Biochemist: The target is a lipocalin-like domain-containing protein from Hyphomicrobiales: MSQLATLLLGSWRMISWTYEVLESGEVRDALGKNPRGVITYAADGRVMVLVLNEDRITPNDLVPTPEEKIELYDSMFAYAGTYTVEDDRVIHHIDMSWNATWEGTQQVRFVDTDSRMLTYKSAPAKNPLDGRDCIHTVRFEKIVSPHD

The starting nanobody, numbered sequentially along its chain, is: EVQLVESGGGVVQPGRSLRLSCAASGFPVSRSELHWVRQAPGKGLEWIGNINSDGDLEYNPSLKSLVTISRDDSTNTLYLQMNSLRAEDTAIYYCAKRAGIFSLFQLGDDNSYYWGKGTLVTVSS

Backbone model:
């Protein structure tokens, strides 16, 4: 097991998700100021991810209306799979997802960690509406269990 | 159902002002990332600006002095105010809503947004 794979083990709470517009250097929050997310890397080689928008609707009833279902679906993502580690990258091999179209796909993350903080960075990519190249950065902190 | 209906387009003389509306249904504008985009005849899409879920505004620098984006949460409506209109502002104007978090990882795919049908603005002397 690589040193990076060992450092990834455990659960991580999302603390920020930002993007930088490369042309201007401007940085903005992608999921509001207090995004909610947890990622867990297990020793058995599995990864689990849950991410929610900061502000989600709260339906009045336990069964949301069709419109509320769309809003709830669009304000989150969740998946599970296996992971592999290569150099400074982790690759998520998705086999279960809230959006079934993600099943059988891979997600590559460039990672850096100092045992307390985990940082993901994306490759530069164009935003389809404004054509600007952006890099996304997602930061997590280690969830520490008192019963390790 | 997520719907966006633009209105307020028409024929307008150069130098005049125009306010476009985007009536939203199926989601609250107050919790959404919403954009105005236009397409002039024979050209690609040109992004005008957005309002984020936090209420923060961002504009295309080339248009910033000419446009203002706002929203009215009580009527669930997004607005685009355009001033000092020029012939090159002739276009179909669209509003668009980001279709969830996953679009942040899947940039470059148009199905990451819900689109209205557009409203035509013609600036004619």
């Amino acid at each position: 097991m690589s040193q990076l794979a060992t450092l990834l083990l455990g659960s991580w709470r999302m603390i920020s998700w930002t993007y930088e517009v490369l042309e201007s250097g401007e940085v903005r929050d992608a999921l509001g100021k207090n995004p909610r997310g947890v990622i867990t890397y297990a020793a058995d080689g599995r990864v689990m991810v849950l991410v929610l928008n900061e502000d989600r609707i709260t339906p009045n009833d336990l069964v949301p209306t069709p419109e509320e279902k769309i809003e709830l679906y669009d304000s989150m993502f969740a998946y599970a799979g296996t992971y592999t580690v290569e150099d400074d990258r982790v690759i998520h091999h998705i086999d279960m997802s809230w959006n079934a179209t993600w099943e059988g796909t891979q997600q590559v993350r460039f990672v850096d960690t100092d045992s307390r903080m985990l940082t993901y960075k994306s490759a530069p990519a164009k935003n389809p509406l404004d054509g600007r190249d952006c890099i996304h950065t997602v930061r997590f902190e280690k969830i520490v269990s008192p019963h390790d | 159902e997520v719907q966006l209906v633009e209105s307020g387009g028409g024929v307008v003389q150069p130098g005049r002002s125009l306010r476009l509306s985007c009536a939203a249904s199926g989601f609250p504008v107050s919790r959404s990332e919403l954009h105005w985009v236009r397409q002039a005849p024979g050209k690609g899409l040109e992004w005008i600006g957005n309002i984020n879920s936090d209420g923060d505004l961002e504009y295309n620098p080339s248009l910033k002095s000419l446009v203002t984006i706002s929203r009215d949460d009580s009527t669930n409506t997004l607005y685009l105010q355009m001033n000092s209109l020029r012939a090159e502002d002739t276009a179909i104007y669209y509003c668009a809503k980001r279709a969830g978090i996953f679009s942040l990882f899947q940039l470059g795919d148009d199905n990451s947004y819900y689109w209205g049908k557009g409203t035509l603005v013609t600036v004619s002397s």

Structural biologist: All structures and outcomes here come from computation, not experiment.

Biochemist: Is the p.Asp109Phe variant, altered in CDR3, a stronger or weaker binder than the start?

Structural biologist: Neither; it is predicted to bind about equally, so the start remains the baseline. Neither version can be placed reliably on the target, which leaves no contacts to interpret.

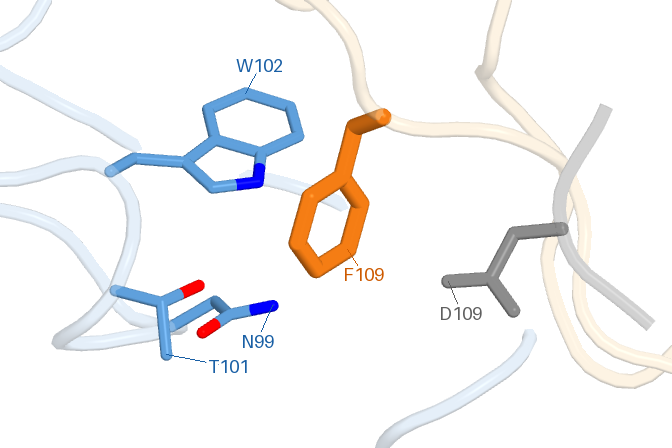
The p.Asp109Phe site near target Asn99, Thr101 and Trp102, with the old binder overlaid on the new pose, the old side chain gray, the new one orange and target residues blue. Only one of the repeated predictions is pictured each time, with dashes for its possible hydrogen bonds; the text follows the consensus of the predictions, so the two can differ.

Biochemist: What does p.Phe105Glu, also in CDR3, do to the strength of the complex?

Structural biologist: Nothing notable in the predictions, and the baseline stays. Exchanging an aromatic ring for a negative charge leaves the binding pose uncertain.

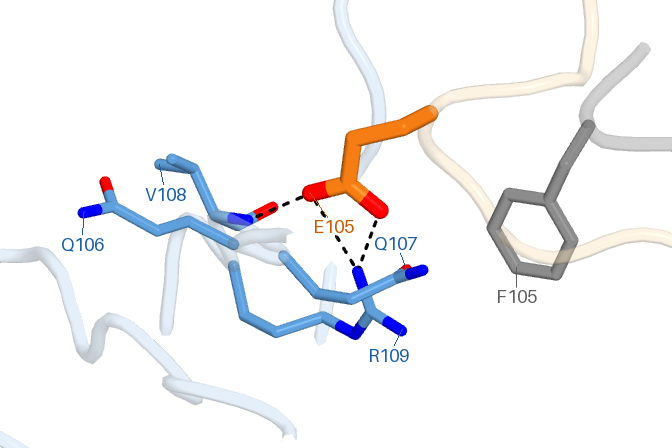
The p.Phe105Glu site near target Gln107 and Arg109, with the old binder overlaid on the new pose.

Biochemist: After p.Phe105Leu, does the nanobody bind more or less avidly?

Structural biologist: More avidly, the modelling suggests, and this becomes the baseline. A credible pose appears, with binder Leu105 against target Trp17, Phe77 and Trp102. Leucine may suit these aromatic residues because it is hydrophobic, unlike glutamate, and smaller than phenylalanine.

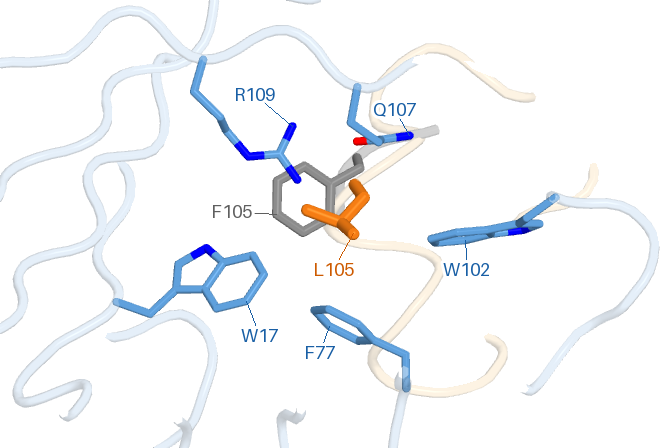
The p.Phe105Leu substitution with target Trp17, Phe77 and Trp102.

Biochemist: Does p.Asn52His in CDR2 make it a weaker binder?

Structural biologist: No, a stronger one by prediction, so histidine is carried forward. Asparagine only grazes target Asp29, whereas histidine rests against target Arg28. Binder Asp56 also gains a salt bridge to that arginine, although binder Leu57 loses its backbone hydrogen bond there. The ring plausibly offers a broader packing surface.

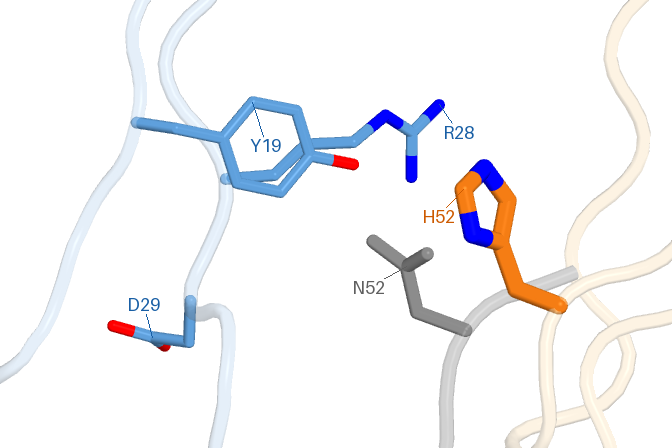
The p.Asn52His substitution with target Tyr19, Arg28 and Asp29.

Biochemist: Does the nearby p.Asp54Arg substitution enhance affinity over the baseline?

Structural biologist: Yes, predicted affinity is enhanced, and arginine stays. Aspartate has no consistent partner, while arginine lies against target Glu54 and Asp55, forming a salt bridge with the glutamate. A long, positive side chain seems to complement this acidic loop. Elsewhere, binder Leu45 gains contact with target Leu129, and binder Asp56 loses its salt bridge.

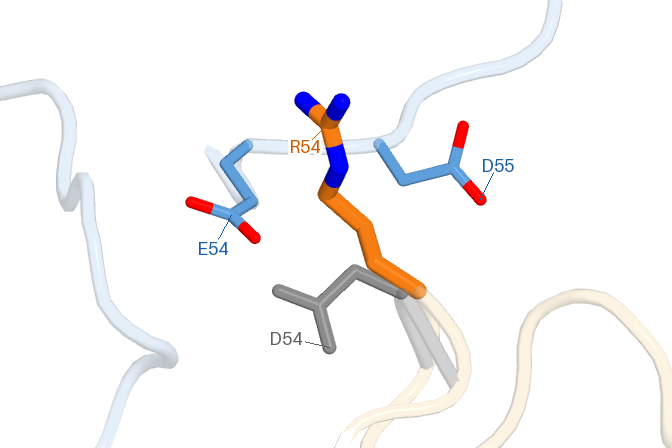
The p.Asp54Arg site beside target Glu54 and Asp55, with the old binder overlaid on the new pose.

Biochemist: What's the binding verdict on p.Tyr113Leu in CDR3?

Structural biologist: Unfavorable: much weaker predicted binding, so tyrosine remains. Both side chains touch target Pro128 and Leu129, so the local contacts don't explain such a drop. A flat ring may cover the proline better. Binder Leu105 also loses its packing with target Tyr79 and Trp98 and its backbone hydrogen bond to target Gln107.

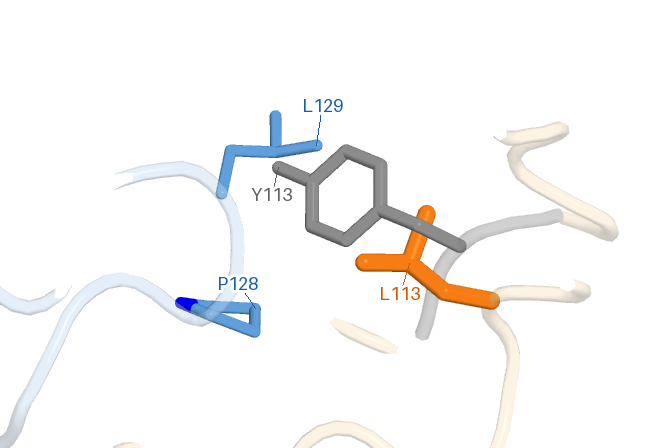
The p.Tyr113Leu substitution with target Pro128 and Leu129.

Biochemist: Which better describes the CDR3 variant p.Phe102Pro: stronger than the baseline, or weaker?

Structural biologist: Weaker, as computed, and it is set aside. Phenylalanine lies against target Trp98, while proline meets target Trp17 and His136 instead. Binder Ile101 loses its main-chain hydrogen bond with target Asp74, suggesting that proline's constrained backbone rearranges the loop.

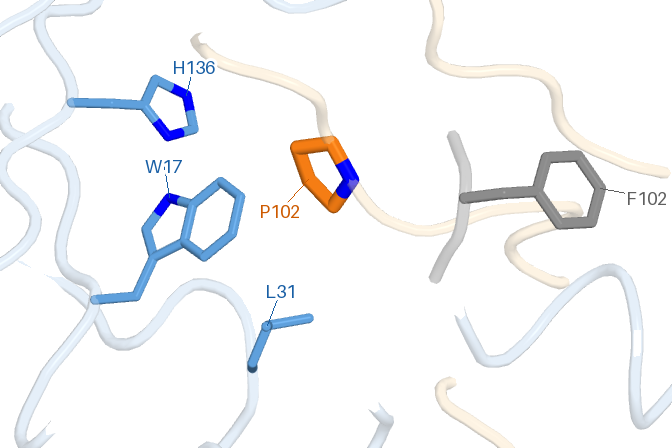
The p.Phe102Pro site with target Trp17, Leu31 and His136, with the old binder overlaid on the new pose.

Biochemist: What does p.Glu58Gln in CDR2 do to the complex?

Structural biologist: It is predicted to strengthen it, and joins the baseline. Both residues contact target Arg28 and hydrogen-bond to the backbone of target Asp29, but glutamate puts a negative charge beside that aspartate. Neutral glutamine packs against it, probably relieving repulsion while preserving the shape. Binder His52 also gains a hydrogen bond to the same aspartate's backbone.

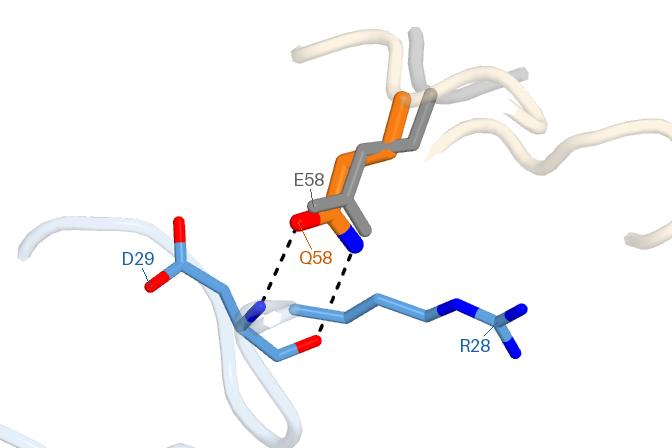
The p.Glu58Gln substitution with target Arg28 and Asp29.

Biochemist: Does p.His52Asn, restoring the starting residue in this new background, weaken binding?

Structural biologist: Yes, modelled binding is weaker, so histidine is retained. Here it hydrogen-bonds to the backbone of target Asp29 and lies along target Ala30, Leu31 and Gly32, whereas asparagine just brushes the glycine. Both comparisons at this position suggest that the ring fills space the smaller amide cannot.

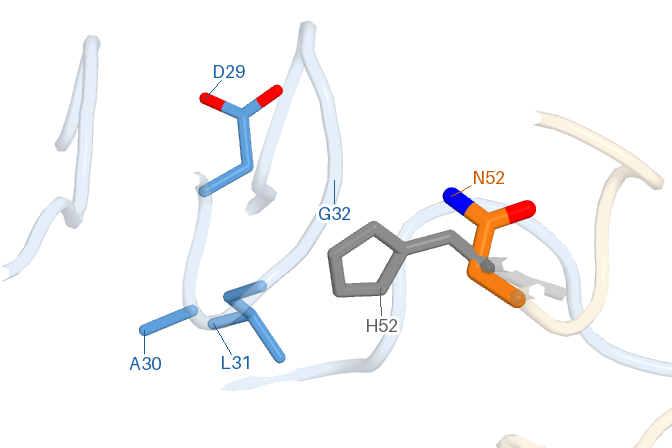
The p.His52Asn substitution with target Asp29, Ala30, Leu31 and Gly32.

Biochemist: Does the CDR3 variant p.Gly108Trp show enhanced affinity?

Structural biologist: No, its expected affinity is diminished, and glycine stays. Glycine scarcely reaches target Lys126 and Pro128; tryptophan engages both, plus target Tyr19, Asn127, Cys134 and His136. However, binder Phe102 loses target Tyr73 and Asp74, and binder Leu105 loses target Trp98. The bulky ring may make its contacts at the expense of the rest of the loop.

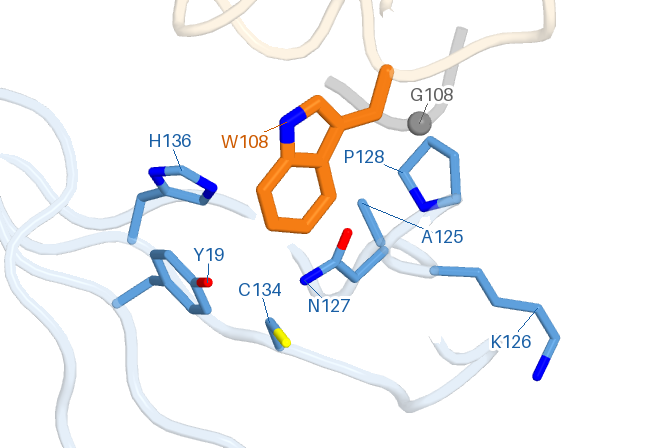
The p.Gly108Trp substitution with target Tyr19, Lys126, Pro128 and His136.

Biochemist: And the verdict on its neighbor, p.Asp109Ile?

Structural biologist: Unfavorable: computed binding is weaker, leaving the baseline unchanged. Either residue only skims target Pro128, so direct contacts offer no explanation. The effect may be indirect, since binder Phe102 loses target Asp74, and binder Leu105 loses target Trp98 and its hydrogen bond to target Gln107. Phenylalanine's neutral result here comes from a background with no reliable pose to disturb.

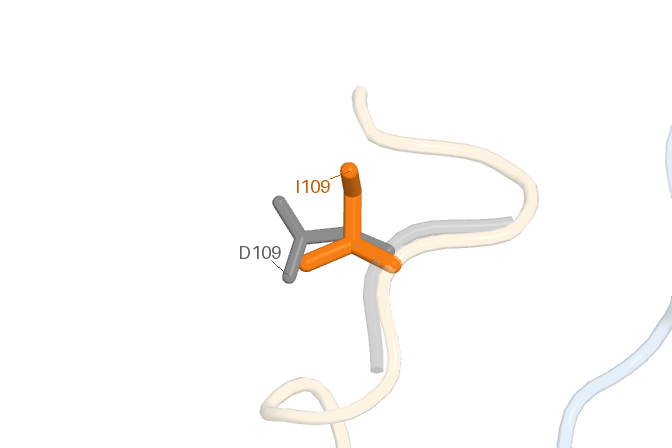
The p.Asp109Ile substitution, with no target residue close enough to draw.

Biochemist: Is p.His35Leu, in CDR1, a stronger or weaker binder than the baseline?

Structural biologist: A far weaker one in the predictions, so histidine is kept. Both residues sit against target Leu129, which leaves the size of the loss unexplained locally. Binder Arg31 switches its salt bridge from target Glu71 to Asp55, while binder Trp47 loses target Asp130 and binder His52 loses target Ala30. Histidine may help position the surrounding binding surface.

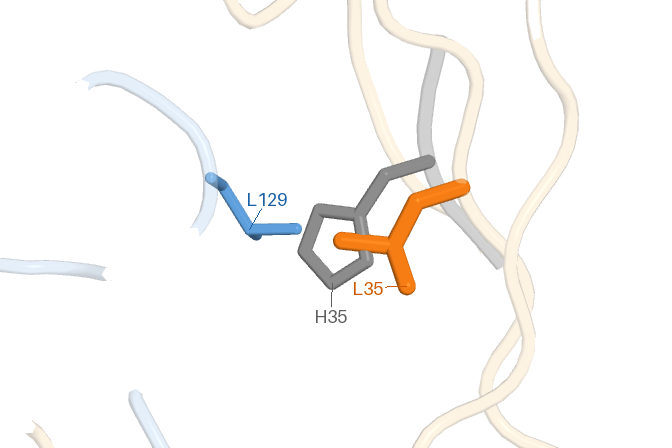
The p.His35Leu substitution with target Leu129.

Biochemist: Back in CDR3, which describes p.Leu105Tyr: stronger or weaker?

Structural biologist: Weaker, by prediction, and leucine remains. Tyrosine keeps contact with target Phe77, Trp102 and Gln107 and adds Tyr79, but lacks leucine's contact with target Trp98 and its backbone hydrogen bond to Gln107. Together with the phenylalanine result, this suggests that a branched aliphatic side chain fits better than an aromatic ring.

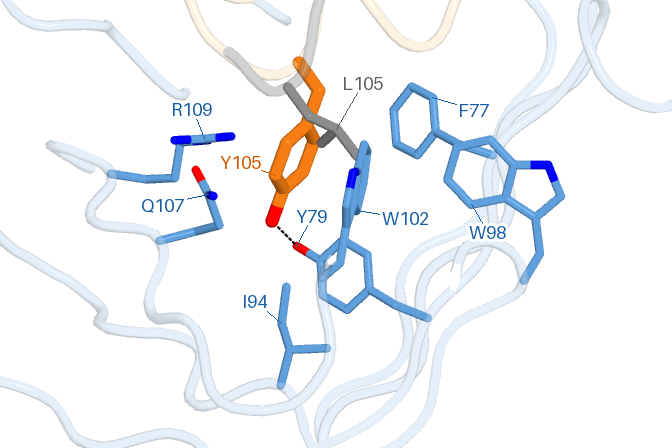
The p.Leu105Tyr substitution with target Phe77, Tyr79, Trp98, Trp102 and Gln107.

Biochemist: How does p.Ile101Ser, in the same loop, affect the strength of the complex?

Structural biologist: It greatly weakens the modelled complex and is not kept. Isoleucine nestles among target Leu31, Val51, Leu52, Asn53, Ser75, Met76 and Phe77, with a main-chain hydrogen bond to Asp74. Serine instead hydrogen-bonds to the target backbone at Tyr73, Asp74 and Met76 and touches target Trp98, and the pose shifts. Those polar bonds apparently cannot replace the hydrophobic packing.

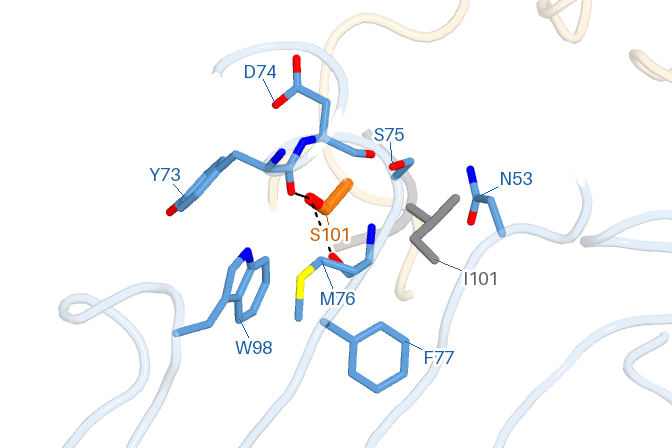
The p.Ile101Ser substitution with target Tyr73, Asp74, Met76, Phe77 and Trp98.

Biochemist: After p.Arg54Tyr in CDR2, does the nanobody bind more or less avidly?

Structural biologist: Less avidly, the predictions suggest, so arginine stays. Tyrosine settles against target Gly32, giving up the packing with target Glu54 and Asp55 and the salt bridge. Since aspartate also trails arginine here, positive charge combined with reach probably matters more than bulk.

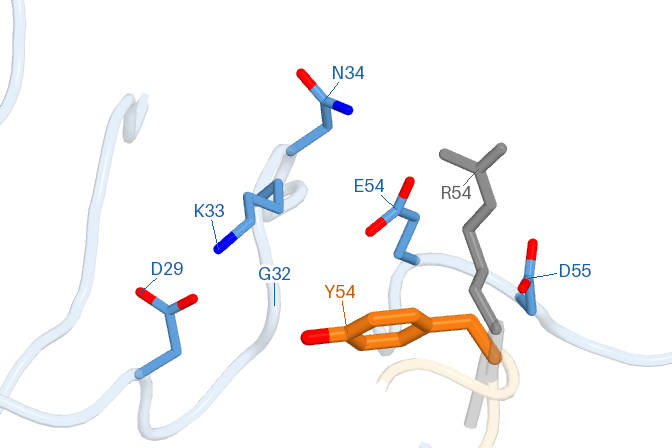
The p.Arg54Tyr substitution with target Gly32, Glu54 and Asp55.

Biochemist: Which variant ranks best overall?

Structural biologist: The one carrying p.Asn52His/p.Asp54Arg/p.Glu58Gln/p.Phe105Leu. It is predicted to bind far better than the start, with a confidently modelled interface. Its sequence is: EVQLVESGGGVVQPGRSLRLSCAASGFPVSRSELHWVRQAPGKGLEWIGNIHSRGDLQYNPSLKSLVTISRDDSTNTLYLQMNSLRAEDTAIYYCAKRAGIFSLLQLGDDNSYYWGKGTLVTVSS

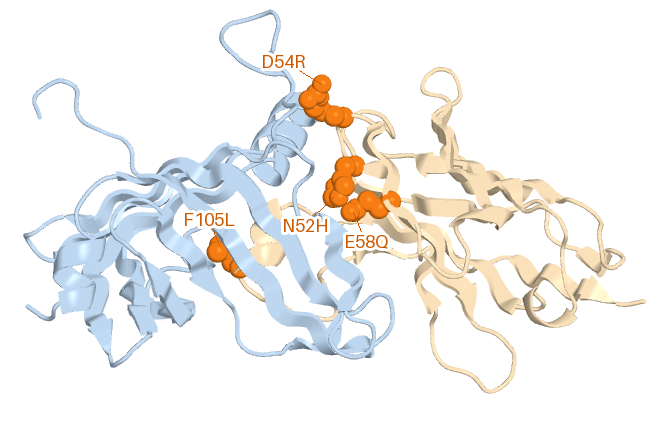
The whole final complex, with the target pale blue, the binder pale orange and side chains that differ from the start as orange spheres.

Biochemist: What does this target want from a binder?

Structural biologist: The predictions favor a hydrophobic CDR3 of the right shape. Binder Ile101 fills the site around target Val51 and Phe77, binder Leu105 fits among the target's aromatic residues, and binder Phe102 rests against target Trp98. Around target Pro128 and Leu129, binder Tyr113 and His35 are strongly preferred to leucine.

In CDR2, they favor histidine at 52 along the target backbone, positive arginine at 54 facing target Glu54 and Asp55, and neutral glutamine at 58 beside target Asp29.

They argue against acidic side chains at binder positions 54 and 58, serine at 101, proline at 102, aromatic rings at 105, tryptophan at 108 and isoleucine at 109. Extra contacts seem to be a poor trade when they disturb the packing CDR3 already has.